Antibody variants against a bacterial FeoC domain protein

The starting design was an antibody Fv modelled against a bacterial target, the transcriptional regulator HTH-type FeoC domain-containing protein. All structures and binding outcomes here were computed from models of the complex, not measured.

Target sequence: MILTDIQVYLEKCGKISLAELALHFQMDANAMRPLLKRLIHKGRIRLMTGEKCTNCCNCASEMIEFYEWVGLSHS

Starting design: VH: EVQLVESGGGLVQPGGSLRLSCAASGFTFSFYAMNWVRQAPGKGLEWVSWISKNSSSIYYADSVKGRFTISRDNAKNSLSLQMNSLRDEDTAVYYCARQAQLPRTAAMDVWGQGTTVTVSS VL: DIQMTQSPSSVSASVGDRVTITCRASQGISSDVAWYQQKPGKAPKFLIYAASNLASGVPSRFSGSGSGTDFTLTISSLQPEDFATYYCLQDYDPHETFGGGTKVEIK

In silico complex, binder last:
Amino acid sequence: MILTDIQVYLEKCGKISLAELALHFQMDANAMRPLLKRLIHKGRIRLMTGEKCTNCCNCASEMIEFYEWVGLSHS
Amino acid sequence: EVQLVESGGGLVQPGGSLRLSCAASGFTFSFYAMNWVRQAPGKGLEWVSWISKNSSSIYYADSVKGRFTISRDNAKNSLSLQMNSLRDEDTAVYYCARQAQLPRTAAMDVWGQGTTVTVSS
Amino acid sequence: DIQMTQSPSSVSASVGDRVTITCRASQGISSDVAWYQQKPGKAPKFLIYAASNLASGVPSRFSGSGSGTDFTLTISSLQPEDFATYYCLQDYDPHETFGGGTKVEIK
């Protein structure tokens, strides 16, 4: 149920951060990561991290974890 | 005809290294997540590693994490497994396997015939 | 990791018999089970996915059922070509695990 709800919401959003997902579902971000890993493994979404910061050494600003809906379609 | 062909197996001493390759043909390789699965002589199947279609996510079995590296080259339709610090328990037939694109599964639908790795002191 | 306990470890049966193989997961895994057939010296063959769906080209005498923790593969009328070892696989967690296998022997 919760996994299906996350999948539907990600499909609707297209791309969304972990922080915004956690806020929307009122879940701890660390509890949400295993659910998102299952969706990645099933080929529904992909993880996007650090794409805009190629030389960034400021890990204190948090690497933004984004998830993008990809479905079973081609990339 | 969809086909996966493994190569690079052989005899190696403990602590040694080998690189396995898997050549894909008959399908669009870049559309599929890929796996390595191994089978020790007379034993069952053991999942080794998984890589997403664009290499953005990679998972390893705990028994190989830190020693094995999965990679793919979508331009060459190839999957690789770099195996370092090999141990006797790594002796197995290694299969390359394609993840199915079917609802609610991450099971593997196409398998190669395997390549044999023997780690012998 | 999720443990898959497969039973029996082997079974002897005659042509035409109904054969049932079970897998039990160490936690709830929804319907995220696949089944494979493996003959000696060959790669595994994909039989069942998502607990109950037949893979393409699989004879209808094979069926799968279960959800949660308990799963079964059934061969309704055993044929000589069904002599093989059968494995369940959980794909609920990305760290996939196989059951220990069930060897089906034809009398």

Binder residues carry the prefix H: (heavy chain) or L: (light chain) and are numbered sequentially along each chain. Unprefixed residues belong to the target, so H41 is a target histidine.

The Fv sat against a basic helical stretch running from K37 to K42. H:Y59 lay against K37, L:Y92 packed and hydrogen-bonded with R38, and L:P94 touched K37, R38 and H41. H:W50 covered I40 and H41, while H:A106 and L:E96 also met H41, the latter with a hydrogen bond. H:Q99 bonded to that histidine's backbone. K42 formed salt bridges with L:D32 and L:D91, and hydrogen bonds with the backbones of L:D91 and H:R104. Near the target's C-terminus, H:K53 bonded to the backbone of S73 and H:F31 rested on H74. This design was the first reference, meaning the best so far, on which a variant was built and against which it was judged.

The first variant, R to N at position H:104, was predicted to bind more strongly than the reference. The arginine's backbone bond to K42 gave way to glancing contacts with K42 and R44, and L:D91 lost its salt bridge to K42. These contacts did not explain the gain, although removing a positive charge near a basic surface may have helped. This design became the reference.

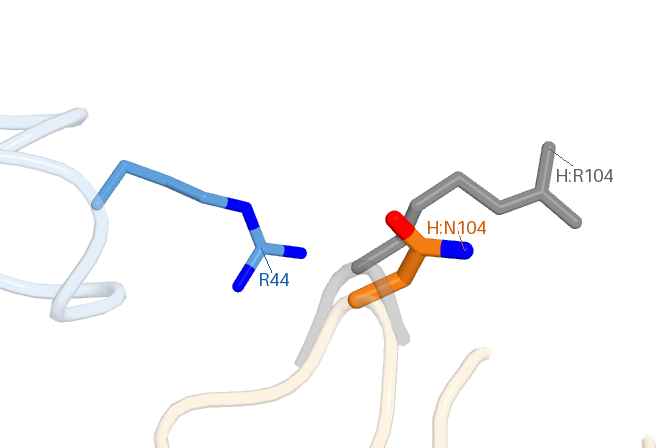
R to N at position H:104 is shown near R44, with the old side chain gray, the new one orange and target residues blue. Throughout, dashed lines are the polar contacts of just the one model drawn; the description keeps to bonds found in a majority of the models.

Next came F to L at position H:31 with Q to L at position H:99. The predicted verdict was a large loss. The phenylalanine had rested on H74 and the glutamine had bonded to the backbone of H41, but the variant could not be placed reliably. A leucine side chain cannot make that hydrogen bond, a plausible cost, though neither substitution was tested alone.

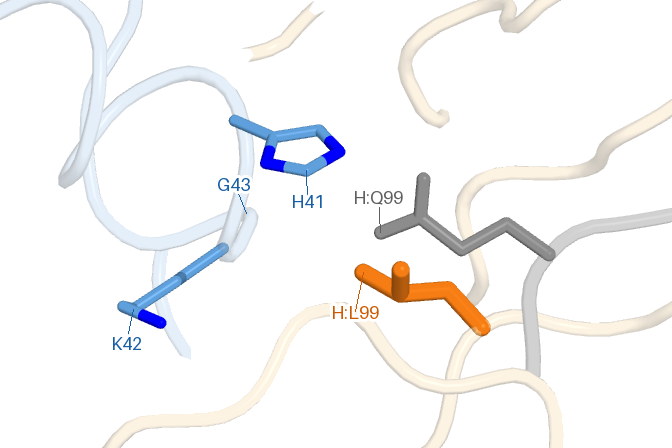
Q to L at position H:99 is shown with target H41, K42 and G43.

The substitution T to W at position H:105 severely compromised predicted affinity. Threonine had only grazed K42, and the tryptophan design had no dependable binding geometry. A large indole may have crowded the residues around that lysine, since light contact need not mean spare room.

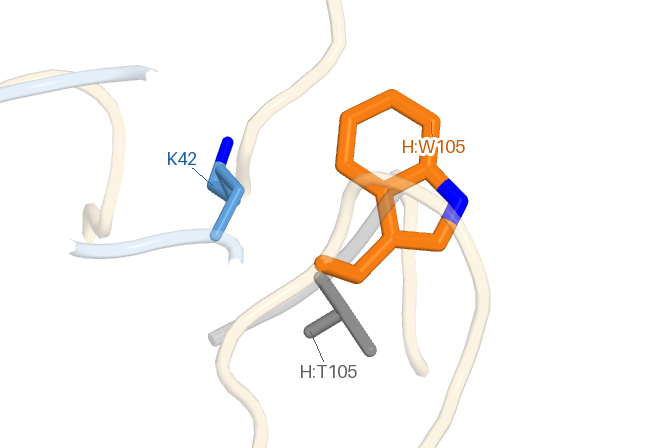
T to W at position H:105 is overlaid on the earlier pose beside target K42.

A design combining W to Y at position H:50 and Y to R at position H:59 was predicted to bind far less strongly than the reference. The original rings had covered I40, H41 and K37, and the position of their replacements was uncertain. Tyrosine offers less surface than tryptophan, and arginine would bring positive charge toward K37, so either could have contributed.

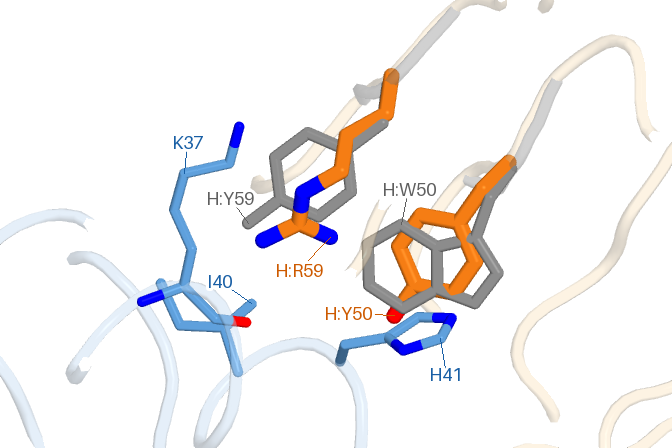
W to Y at position H:50 and Y to R at position H:59 are overlaid on the earlier pose with target K37, I40 and H41.

For F to N at position H:31 with N to W at position H:54, the computed verdict was a gain. H:N31 gave up the packing on H74 and found no lasting partner. Meanwhile H:W54 lay against R46 in a strand and V70 in a loop, where asparagine had merely brushed R46. An indole suits both an arginine's flat face and a valine's methyl groups, but the credit belonged to the pair. Both substitutions were carried into the new reference.

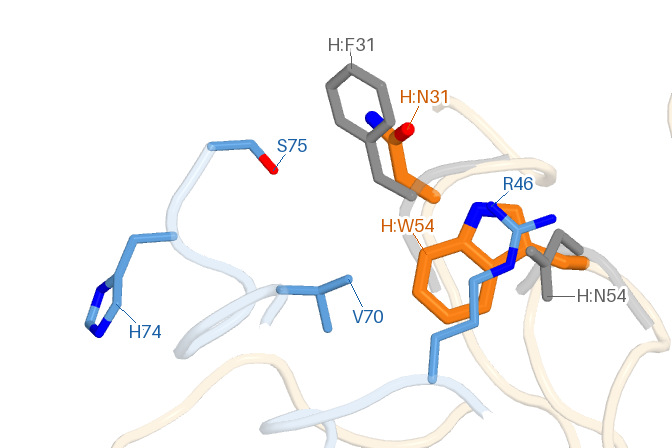
N to W at position H:54 and F to N at position H:31 are shown with target R46, V70, H74 and S75.

Changing Y to H at position H:59 sharply reduced predicted affinity. Tyrosine had leaned on K37, whereas the histidine design gave no trustworthy arrangement. The smaller, more polar ring was probably a poorer partner for the hydrocarbon part of the lysine.

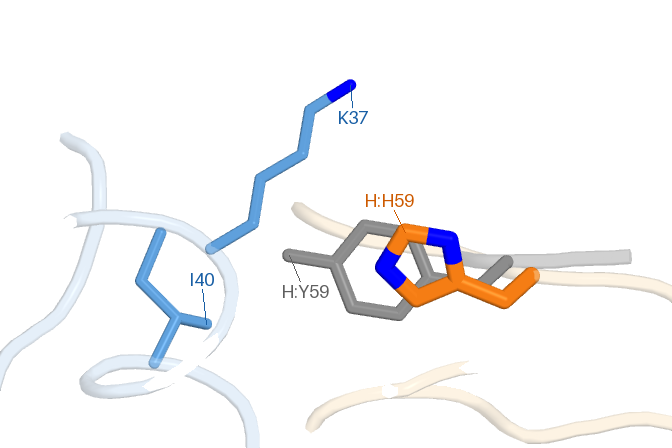
Y to H at position H:59 is shown with target K37 and I40.

With W to T at position H:50 and D to Q at position L:91, modelled binding was much weaker than in the reference. The tryptophan had covered I40 and H41, and the aspartate's backbone had bonded to K42. New contacts could not be assigned with confidence. Lost aromatic surface, lost negative charge near the lysine, or both may have been responsible.

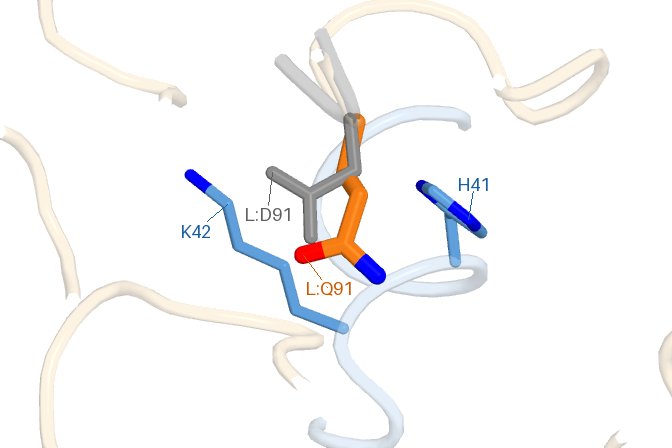
D to Q at position L:91 is shown with target H41 and K42.

The pairing of P to Y at position H:103 and A to H at position H:106 was judged a large predicted loss. Proline had skimmed H74, and alanine had fitted against H41 and K42. The variant's placement was unreliable. Histidine may have been too large for the alanine's space, and replacing proline may have altered the loop's shape.

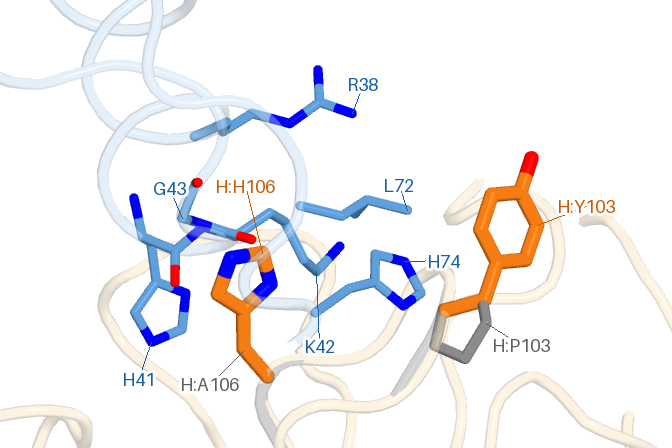
A to H at position H:106 and P to Y at position H:103 are overlaid on the earlier pose near target H41, K42 and H74.

Together, N to T at position H:31 and S to V at position H:57 greatly lowered expected affinity. The asparagine had held no stable contact and the serine had scarcely reached I40 and L47. Those slight contacts did not explain the loss, and the variant gave no reliable complex to inspect.

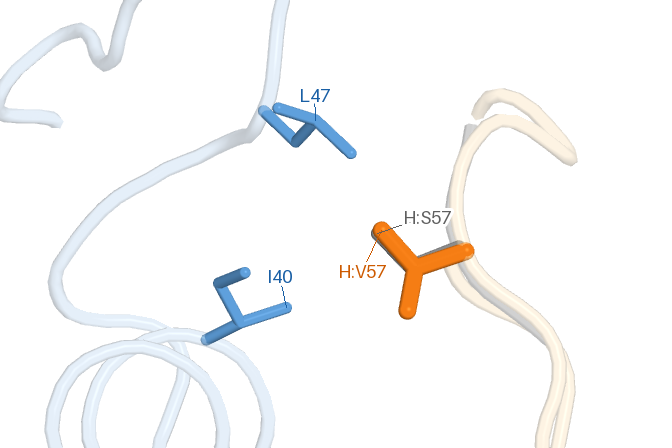
S to V at position H:57 is shown with target I40 and L47.

The design with Q to D at position H:101 was predicted to bind about as strongly as the reference. Glutamine had lacked a consistent partner, while aspartate lay against S73 and H74 and bonded to the backbone of H74. Contacts near a chain end may be worth little, or the cost of stripping water from a carboxylate may have offset them. The substitution was not kept.

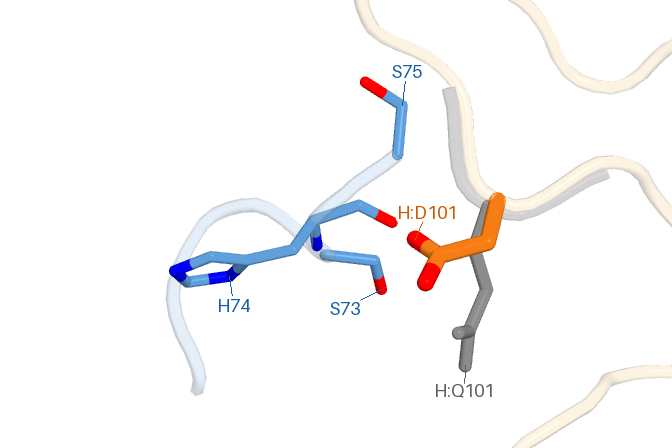
Q to D at position H:101 is shown with target S73, H74 and S75.

For Q to P at position H:101, the computed verdict was neutral. Neither residue engaged the target persistently. Similar results for an amide, an acid and proline suggested that this position contributed little, and the reference kept its glutamine.

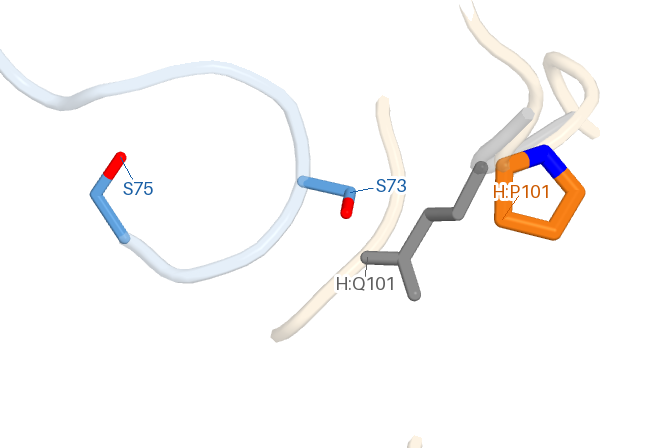
Q to P at position H:101 is shown with target S73 and S75.

The substitution Y to F at position H:59 boosted predicted affinity. Both rings packed against K37, so the contacts alone did not account for the difference. Removing the hydroxyl may have made a better nonpolar partner for the lysine's carbon chain, a reading consistent with the earlier histidine and arginine designs. This design became the reference.

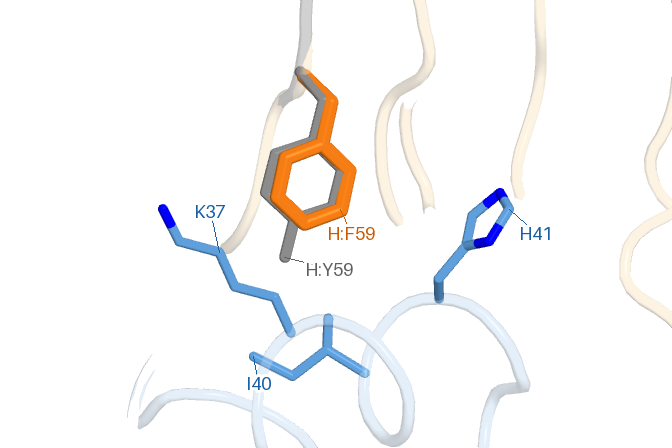
Y to F at position H:59 is shown with target K37, I40 and H41.

A design carrying F to K at position H:59 and D to N at position L:32 was expected to bind far more weakly than the reference. The ring had rested on K37 and the aspartate had formed a salt bridge with K42. No convincing placement emerged for the variant. Both substitutions made the binder more positive opposite a target lysine, which probably hurt, though their shares were unknown.

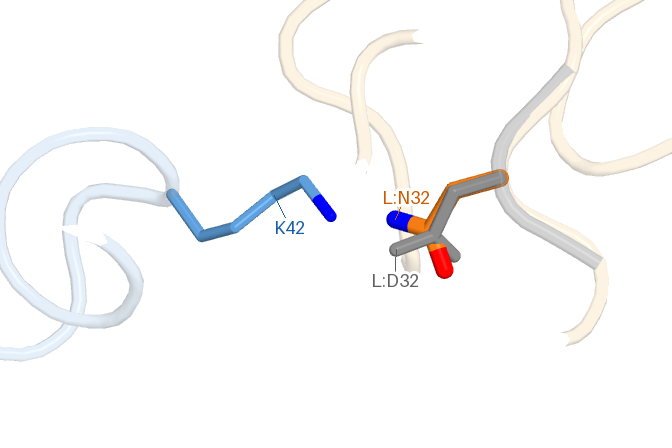
D to N at position L:32 is overlaid on the earlier pose beside target K42.

Then S to I at position H:57 was assessed with E to A at position L:96. The predicted verdict was a heavy loss. Serine had lightly touched I40 and L47, while glutamate had packed and hydrogen-bonded with H41. The new geometry was uncertain, but alanine cannot supply that side-chain bond, and isoleucine, branched like the earlier valine, may have fitted poorly.

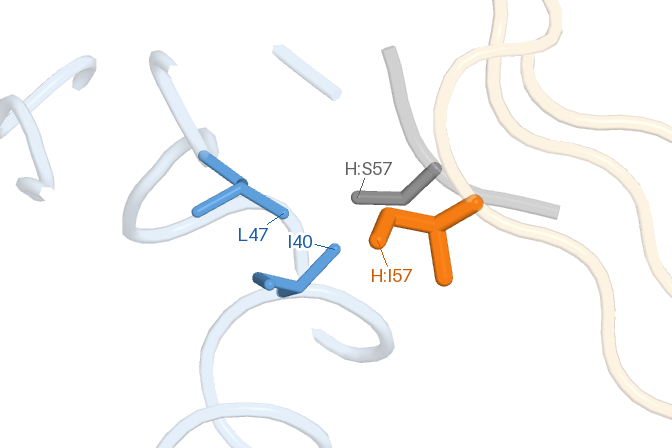
S to I at position H:57 is shown with target I40 and L47.

Combining Y to N at position L:92 with P to N at position L:94 badly compromised modelled affinity. Tyrosine had held R38 through packing and hydrogen bonds, and proline had nestled against K37, R38 and H41. The variant had no well-defined fit. The asparagines probably offered less packing surface, and losing proline may also have loosened the loop.

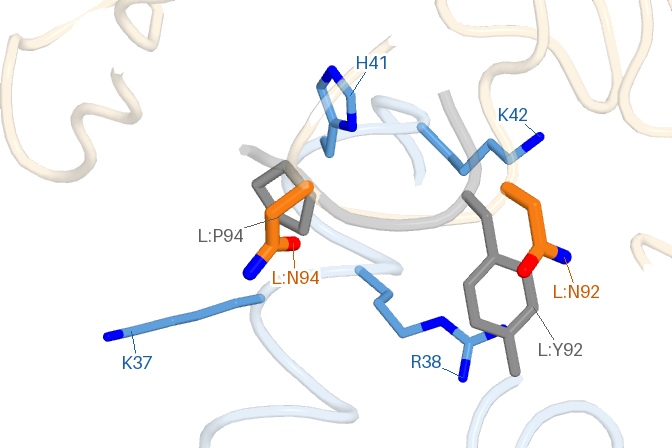
P to N at position L:94 and Y to N at position L:92 are shown with target K37, R38, H41 and K42.

With S to Y at position H:57 and F to G at position H:59, the design was predicted to bind much less strongly than the reference. Serine had sat at the edge of I40 and L47, with phenylalanine against K37, and the variant's contacts remained unresolved. Glycine removed the ring beside the lysine, and a new ring two positions away either failed to compensate or may have added crowding.

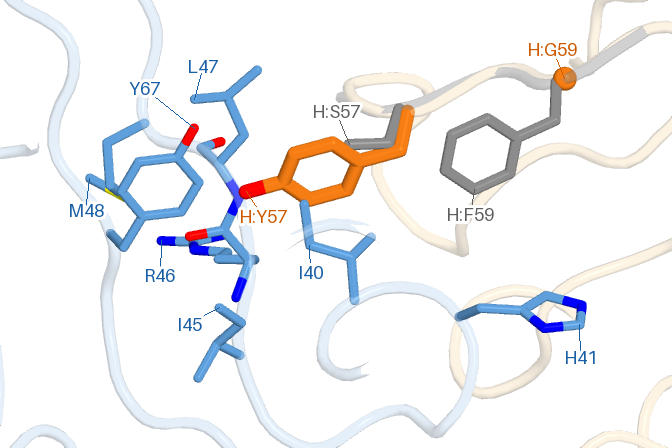
S to Y at position H:57 and F to G at position H:59 are overlaid on the earlier pose near target I40, H41, R46 and L47.

The best design overall carried F to N at position H:31, N to W at position H:54, Y to F at position H:59 and R to N at position H:104. Its predicted binding was far better than that of the start, although the modelled interface was only moderately confident.

Final design: VH: EVQLVESGGGLVQPGGSLRLSCAASGFTFSNYAMNWVRQAPGKGLEWVSWISKWSSSIFYADSVKGRFTISRDNAKNSLSLQMNSLRDEDTAVYYCARQAQLPNTAAMDVWGQGTTVTVSS VL: DIQMTQSPSSVSASVGDRVTITCRASQGISSDVAWYQQKPGKAPKFLIYAASNLASGVPSRFSGSGSGTDFTLTISSLQPEDFATYYCLQDYDPHETFGGGTKVEIK

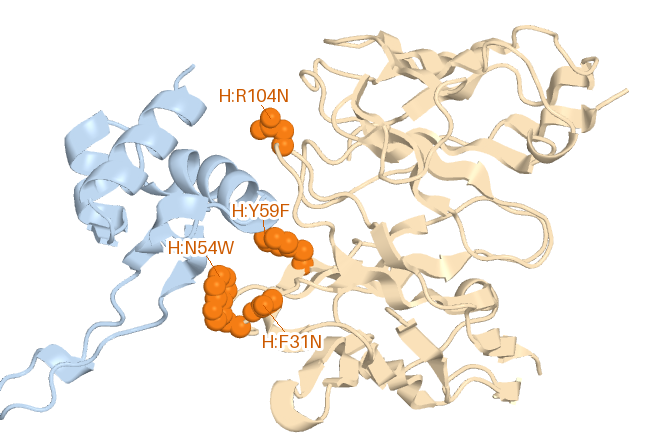
The final complex is shown with the target pale blue, the binder pale orange and the side chains that differ from the start as orange spheres.

Overall, the predictions favored a binder that met the basic helix with rings and acidic side chains. The rings were phenylalanine at H:59 against K37, tyrosine at L:92 against R38, tryptophan at H:50 over I40 and H41, and proline at L:94 along the helix. The acids were L:D32 and L:D91 at K42 and L:E96 at H41, supported by the hydrogen-bonding H:Q99 and the small H:A106. Most of these were changed only in pairs, so their individual importance remained an inference. The predictions also preferred asparagine to arginine at H:104, and tryptophan at H:54 against R46 and V70 when accompanied by asparagine at H:31. H:101 tolerated both replacements tried.

The predictions argued against histidine at H:59 and tryptophan at H:105 and, less directly, against larger residues at H:57 and H:106. Most broadly, they disfavored designs that gave up aromatic packing on the helix, removed its acidic partners or faced it with more positive charge.